User: My target is a DUF2293 domain-containing protein from Mesorhizobium: MTAPTGRRRAIAKALTALLPLAPYADMEKIRTDAGSVHMKTLPPTIAVWLATIAHIRHMHTDYEKLLAEGYDRDSARFFVIEQTNIMLTRWRATRLLDADDEEE

My starting binder is a nanobody: EVQLLESGGGEVQPGGSLRLSCAASGFTLGDYHMSWYRQAPGKQREWVSVIFYNGKIRYAESVKGRFTISRDNAKNTLYLQMSSLRAEDTAVYYCARVAGTEGGSLKKSWGQGTLVTVKP

Folding the sequences together gives this model.
């Protein structure tokens, strides 16, 4: 167990609010990452958002293919913003990526 | 129909300069992310530089400070100005329009390539 029971509950609640229509398998991977030790200092809502974006990039965009071709991380992240937002929209996410946020 | 035609390759001495051009047809170049790639003999094709549709530019670390990507939207043409060329820059250089699809399938439109040879 990588997170206290109260934090785990807050993460689950934030995740359901953020991604009401995401598939169960995707939700479970995001929940696990958001509750990991490397995110324990972040507010649950921020941890869930960052875990969501990382998951979508790795599993549902061309992000990994671009990295394999030699793109740096910032370029690959910028390249896949539209793909990420398509997936967020399918899951009825309450938040989308902003191109300006990815630059900074 | 999407077509990309690279030109400007040739032989050059180390430290020399070349300017590559990529004439695009069948689409408006300024609406897309456009990249240069290169492939040396026996190596995988590798990314060199990108200009995004919004004009933001990135370079691979190995060419940063020596190569300059640019575009002329009125001529529908992408450029790569190469300077301080080294033997390891010898490769076939490709222009690419790189478009992502839903679900993470990448689609690239390639030119035929132009050979750059840096001779000792």
């Amino acid at each position: 167990m990588t997170a206290p029971t109260g934090r785990r509950r807050a993460i689950a609640k934030a995740l359901t609010a953020l991604l009401p229509l995401a598939p169960y398998a995707d939700m479970e991977k995001i929940r696990t990452d958001a509750g990991s030790v490397h995110m324990k200092t972040l507010p649950p809502t921020i941890a869930v958002w960052l875990a969501t974006i990382a998951h979508i990039r790795h599993m549902h965009t061309d992000y990994e293919k671009l990295l394999a071709e030699g793109y740096d991380r910032d370029s690959a992240r910028f390249f896949v913003i539209e793909q990420t937002n398509i997936m967020l929209t399918r899951w009825r996410a309450t938040r989308l990526l902003d191109a300006d946020d990815e630059e900074e | 129909e999407v077509q990309l035609l690279e030109s400007g390759g040739g032989e050059v001495q180390p430290g020399g300069s070349l300017r590559l051009s990529c004439a695009a047809s069948g689409f408006t170049l300024g609406d897309y992310h456009m990249s240069w790639y290169r492939q040396a003999p026996g190596k995988q094709r590798e990314w060199v530089s990108v200009i995004f549709y919004n004009g933001k530019i990135r370079y691979a670390e190995s060419v940063k400070g020596r190569f300059t990507i640019s575009r002329d939207n009125a001529k529908n043409t992408l450029y790569l100005q190469m300077s301080s060329l080294r033997a390891e820059d010898t490769a076939v250089y490709y222009c690419a329009r790189v478009a992502g699809t839903e679900g993470g399938s990448l689609k690239k439109s390639w030119g035929q390539g132009t050979l750059v040879t840096v001779k000792p």

How does it sit on the target?

Reply: Every structure and binding outcome here is computed from a model, not measured. Numbering runs sequentially along each chain, without an antibody scheme.

The nanobody covers a mostly helical surface and the target's G70 to D72 loop. Binder S35, Y37, W47 and V50 surround target Y71, while Y37, the W47 backbone and K108 engage target E69. Binder H33, F52 and V98 meet target F79, and CDR3 reaches across to target D62 and Q83.

User: Binder F52 rests against target S75, F78 and F79, N54 touches target F78, and the G104 backbone hydrogen-bonds to target K65. What would you expect from F52L+N54D+G104D?

Reply: Expect much weaker binding, with no reliable pose. Losing the ring may loosen packing, and two new carboxylates may suit this acidic surface poorly. The start remains the running best.

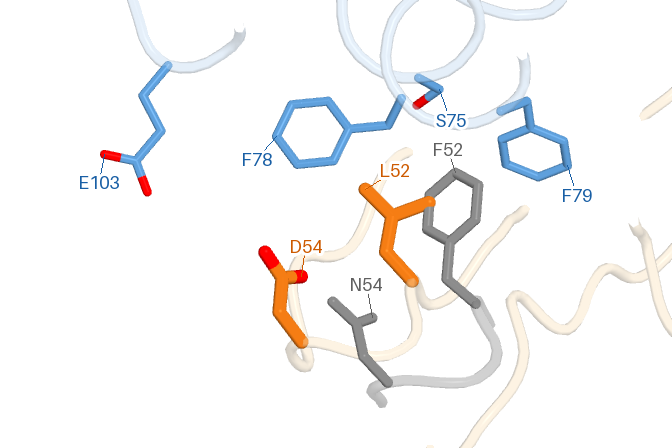
F52L+N54D near target S75, F78 and F79, with old side chains gray, new ones orange and target residues blue. The close-ups each come from a single predicted structure, whose polar contacts are dashed; the discussion ignores those that don't recur across predictions.

User: Binder H33 contacts target F79, K56 pairs with target E103, and G100 grazes target D62, F79 and Q83. Does H33Y+K56H+G100H gain or lose predicted affinity?

Reply: It loses predicted affinity, and its placement is uncertain. Added bulk near target F79 or the loss of lysine's charge could be responsible.

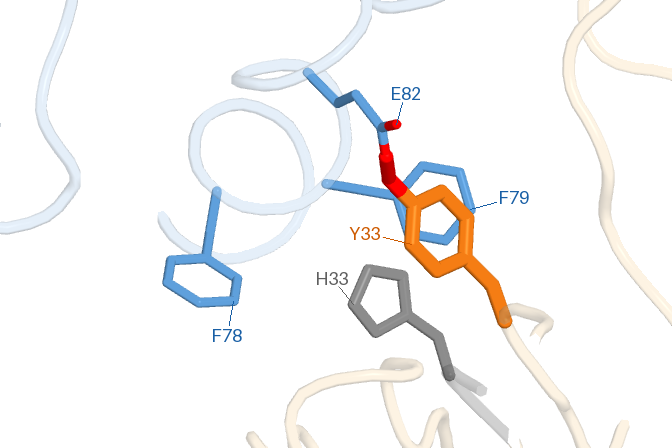
H33Y beside target F78, F79 and E82.

User: Binder R58, like F52, touches target S75, and the S105 backbone bonds to target D62. True or false: F52Y+R58K+S105G would boost predicted affinity.

Reply: False; predicted affinity falls sharply, and no dependable complex emerges. Tyrosine's hydroxyl may fit poorly where phenylalanine sits, and glycine may make CDR3 floppier.

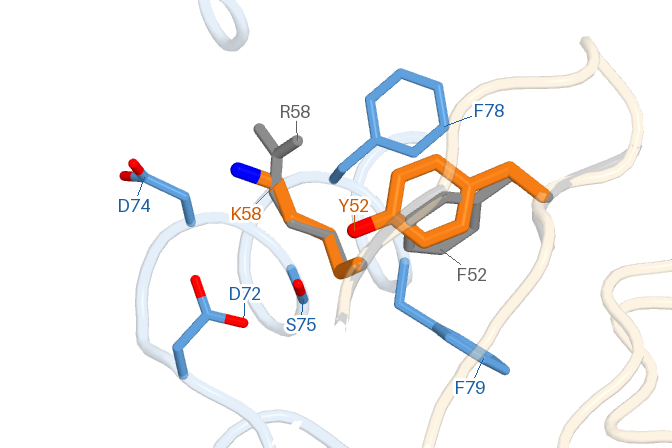
F52Y+R58K laid onto the earlier pose, near target D74, S75, F78 and F79.

User: Binder V98 touches target F79, while L106 lies against target D62, K65 and L66. Can I order V98F+L106M without worrying about losing binding?

Reply: Yes, binding is predicted to hold steady. F98 still meets target F79. M106 keeps the backbone bond to target D62 and shifts its packing to F79 and Q83. Both sites seem to accept some other hydrophobic side chains, but without a gain the start stays the running best.

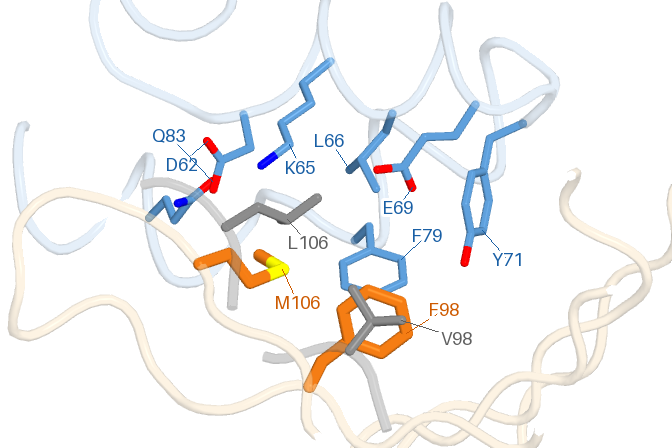
V98F+L106M among target D62, L66, F79 and Q83.

User: Binder F52 and V98 both lean on target F79. What would you expect from F52Y+V98I?

Reply: Expect far weaker binding, with no trustworthy pose. A second large loss involving F52Y casts suspicion on the hydroxyl, which is costly to bury without a partner.

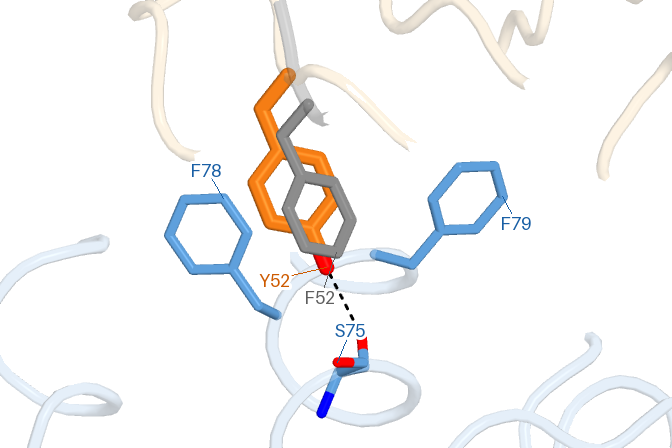
F52Y beside target S75, F78 and F79.

User: Binder V50 sits against target Y71, and G104 bonds to target K65. Tell me whether V50L+G104S gains or loses affinity.

Reply: It loses heavily in the prediction, leaving no contacts to trust. The longer leucine may crowd target Y71, though serine's share is unknown.

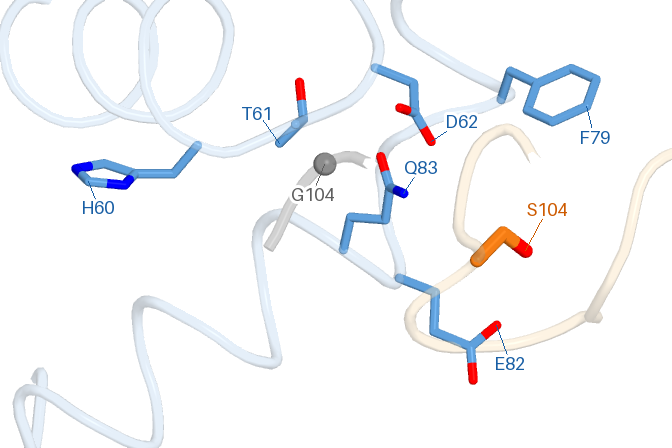
G104S laid onto the earlier pose, near target D62, F79 and Q83.

User: Take those same contacts, binder V50 with target Y71 and binder G104 with target K65. True or false: V50Y+G104Y would boost predicted affinity.

Reply: False; computed affinity drops steeply, and the binder finds no clear position. A ring may be too large for valine's space beside target Y71, although either tyrosine could interfere.

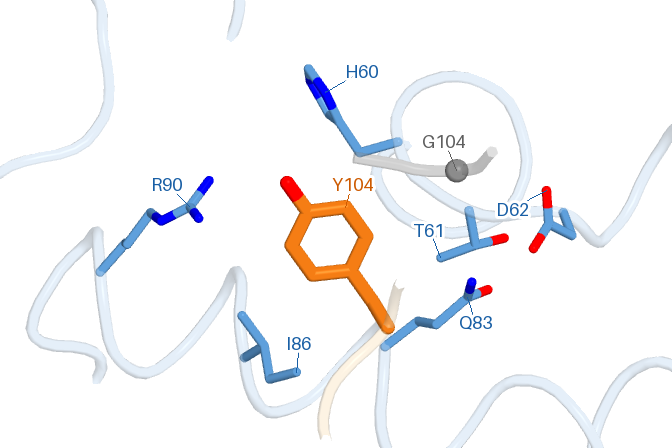
G104Y laid onto the earlier pose, near target D62, Q83 and I86.

User: Back at binder F52 and V98, which share target F79, can I order F52W+V98W without losing binding?

Reply: No, binding is predicted to drop, and the pose is unreliable. Two tryptophans may overfill the space around target F79, so being aromatic is apparently not enough.

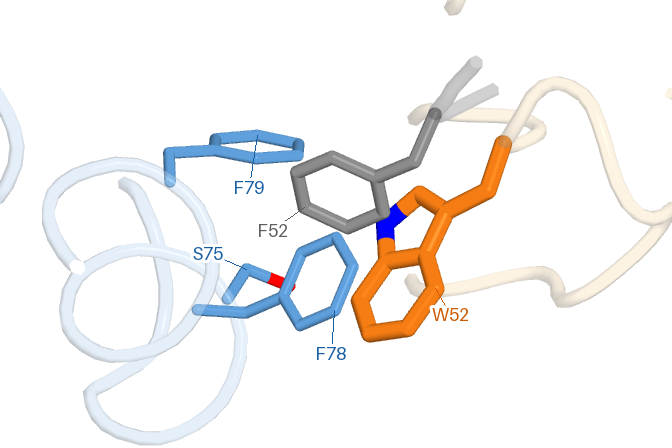
F52W beside target S75, F78 and F79.

User: Binder H33 touches target F79, and the T101 backbone bonds to target Q83. What would you expect from H33N+T101N?

Reply: Expect stronger binding, probably. N33 still contacts target F79, while N101 has no lasting partner. The smaller residue at 33 may fit better, but the contacts don't explain the gain or separate the edits. This becomes the running best, and both edits carry forward.

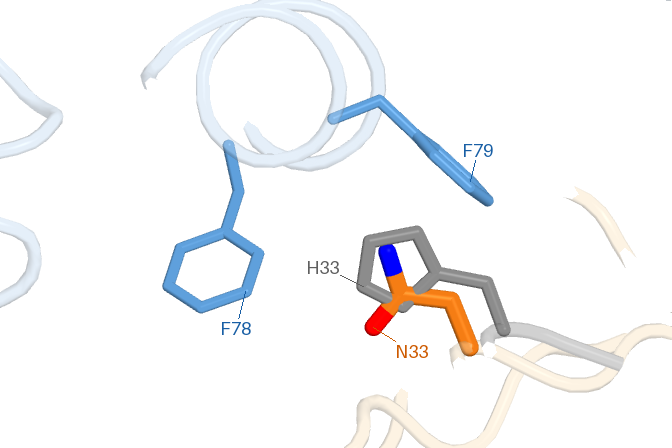
H33N beside target F78 and F79.

User: In this design, binder Y53 touches target F78, V98 touches target F79, and the G104 backbone bonds to target Q83. Does Y53F+V98I+G104P gain or lose affinity?

Reply: Neither; predicted affinity is about unchanged. Those contacts persist, and binder R58 adds a salt bridge to target D72. Position 53 apparently doesn't need its hydroxyl, nor 104 the flexibility of glycine. These edits are not kept.

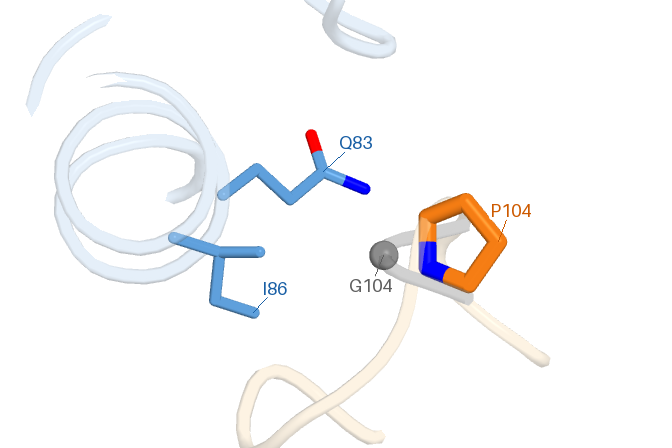
G104P near target Q83 and I86.

User: Binder K56 now touches target F78 and pairs with target E102, while L106 nestles against target D62, L66 and F79. True or false: K56Y+L106Q would boost predicted affinity.

Reply: False; modelled affinity goes far down, with no settled pose. Tyrosine cannot keep the salt bridge, and glutamine brings a polar amide to a largely greasy spot. Either could hurt.

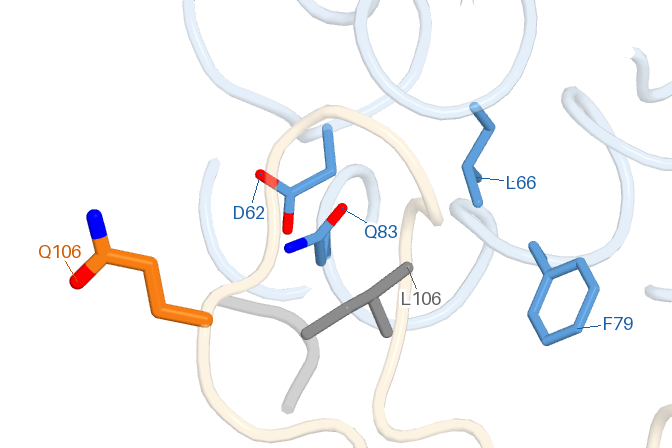
L106Q laid onto the earlier pose, near target D62, L66 and F79.

User: Binder V50 contacts target Y71 and F79, and F52 spans target S75, F78 and F79. Is V50I+F52S safe to order?

Reply: No, a large loss of binding is predicted, and the complex is poorly defined. Serine is probably too small and polar to cover the target's two rings.

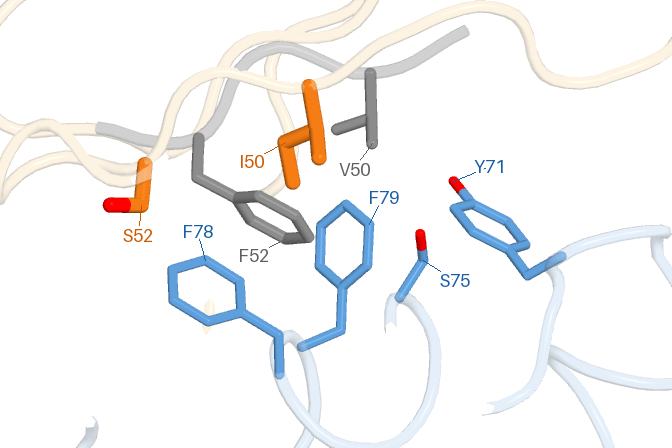
V50I+F52S beside target Y71, S75, F78 and F79.

User: Binder S35 hydrogen-bonds to target Y71, and V98 meets target F79. What would you expect from S35K+V98L?

Reply: Expect much weaker binding, with no convincing pose. A long, charged lysine probably cannot replace a small hydroxyl beside target Y71, though leucine may contribute too.

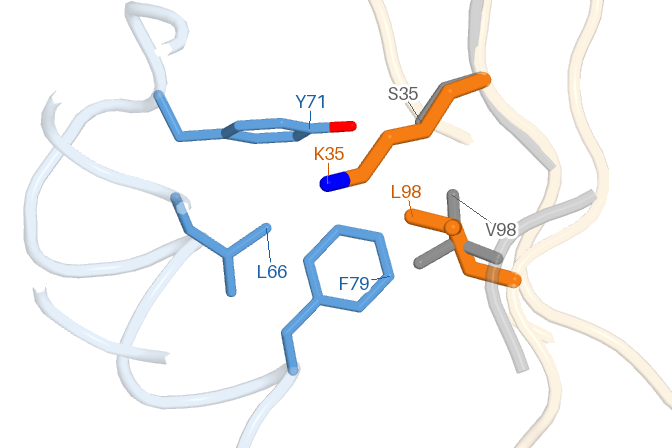
S35K+V98L laid onto the earlier pose, near target L66, Y71 and F79.

User: With binder V50 on target Y71 and F79, and F52 on target S75, F78 and F79, tell me whether V50I+F52N gains or loses affinity.

Reply: It loses a great deal of predicted affinity and has no reliable placement. Asparagine, like serine, probably leaves the target's rings uncovered. Both variants also carry V50I, however, so the blame cannot be divided.

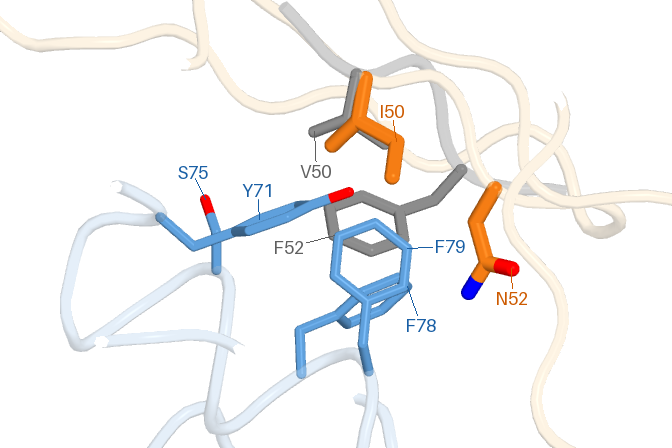
V50I+F52N beside target Y71, S75, F78 and F79.

User: Binder R58 rests on target S75, and K108 forms a salt bridge with target E69. True or false: R58N+K108Y would boost predicted affinity.

Reply: True, predicted affinity goes up. N58 hydrogen-bonds to target D74 and S75. Y108 lies against target K65 and E69, hydrogen-bonding to the latter, and binder K56 gains a salt bridge to target D74. The short amide may suit this polar patch better than arginine, though neither edit is isolated. Both enter the new running best.

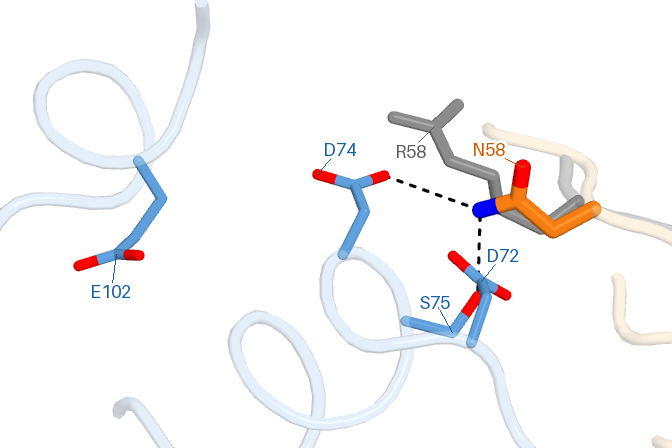
R58N near target D72, D74 and S75.

User: Binder F52 and K56 share target F78, K56 pairs with target D74, and binder G103 has no stable contact. Can I order F52Y+K56S+G103D without losing binding?

Reply: No, binding is expected to fall sharply, and the pose is doubtful. F52Y is again suspect, but losing the salt bridge and adding negative charge could also hurt.

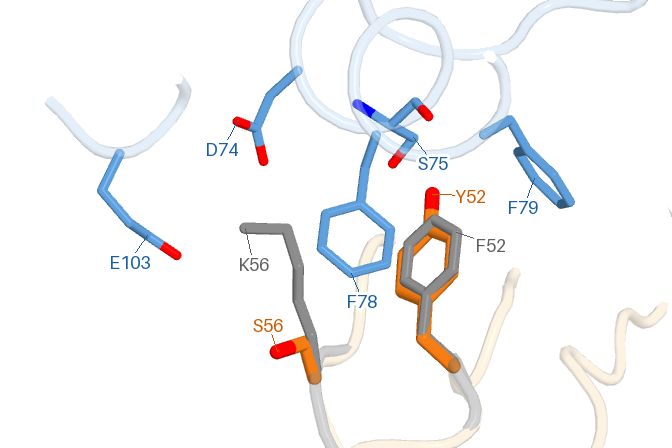
F52Y+K56S laid onto the earlier pose, near target D74, S75, F78 and F79.

User: Binder F52 covers target S75, F78 and F79, and L106 contacts target D62, L66 and F79. What would you expect from F52Y+L106R?

Reply: Expect far weaker binding, without a credible pose. Arginine may be unwelcome against target L66 and F79, but every variant with F52Y so far fares badly, so its own effect is unclear.

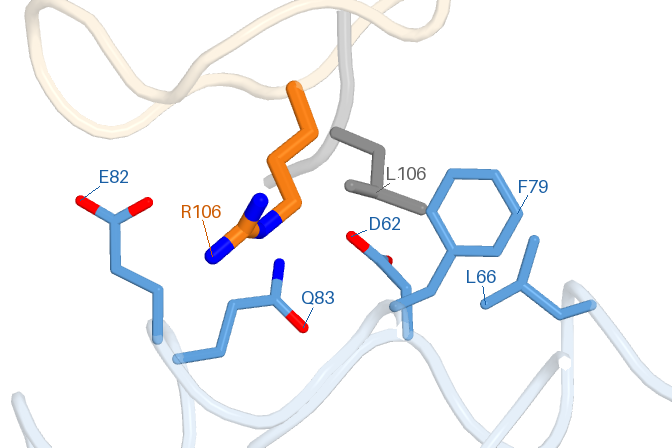
L106R laid onto the earlier pose, near target D62, L66 and F79.

User: Binder F52 lies against target F78, which binder N54 now only brushes. Does F52R+N54Y gain or lose affinity?

Reply: It loses substantially in the model, and its contacts are unresolved. A charged, flexible arginine is probably a poor substitute for a phenyl ring on this hydrophobic patch.

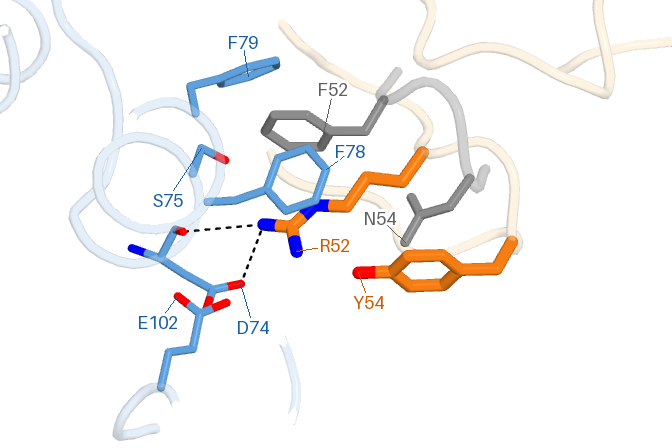
F52R+N54Y near target D74, S75, F78 and F79.

User: Binder G100 and N101 have no consistent target contact, while Y108 touches target K65 and E69. True or false: G100L+N101H+Y108K would boost predicted affinity.

Reply: True, computed affinity rises, making this the running best. L100 packs against target E82 and Q83, H101 stays free, and K108 restores the salt bridge to target E69. Leucine's added packing is a plausible cause, although the edits come together.

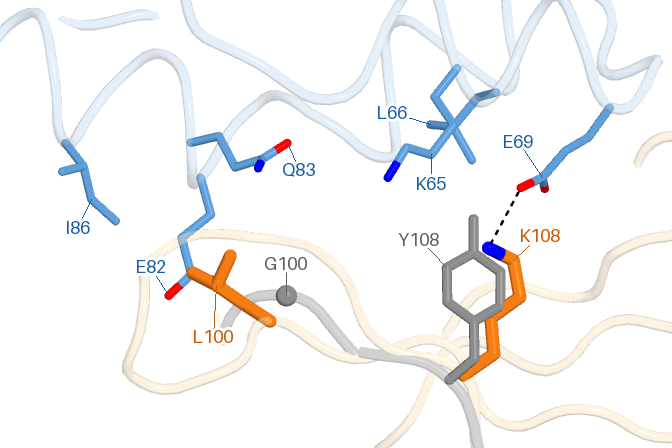
G100L+Y108K near target K65, E69, E82 and Q83.

User: Which design comes out best overall?

Reply: The one just described: EVQLLESGGGEVQPGGSLRLSCAASGFTLGDYNMSWYRQAPGKQREWVSVIFYNGKINYAESVKGRFTISRDNAKNTLYLQMSSLRAEDTAVYYCARVALHEGGSLKKSWGQGTLVTVKP

It differs from the start by H33N+R58N+G100L+T101H and is predicted to bind far better, with a confidently modelled interface.

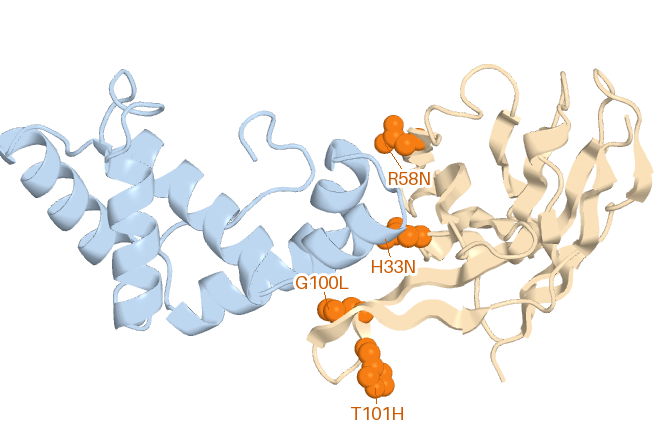
The whole final complex, with the target pale blue, the binder pale orange and side chains that differ from the start as orange spheres.

User: What does this target want from a binder?

Reply: The predictions favor close hydrophobic packing on target Y71, F78 and F79, edged by polar contacts to its acidic residues. Because the edits come in groups, each position's preference is an inference.

The clearest is phenylalanine at binder 52, since every variant replacing it loses predicted affinity, even with tyrosine or tryptophan. Around target Y71, the models favor small S35 and V50 alongside the unvaried Y37 and W47. Around target F79, they favor a compact N33 and hydrophobic residues at 98 and 106: valine, isoleucine or phenylalanine at the first, leucine or methionine at the second.

At the edges, they favor a ring at binder 53 on target F78, K56 and N58 facing target D74, and L100 against target E82 and Q83. Either lysine or tyrosine at 108 can engage target E69. The predictions argue against enlarging binder 35 or 50, making 106 polar, removing the charge at 56, and above all replacing F52.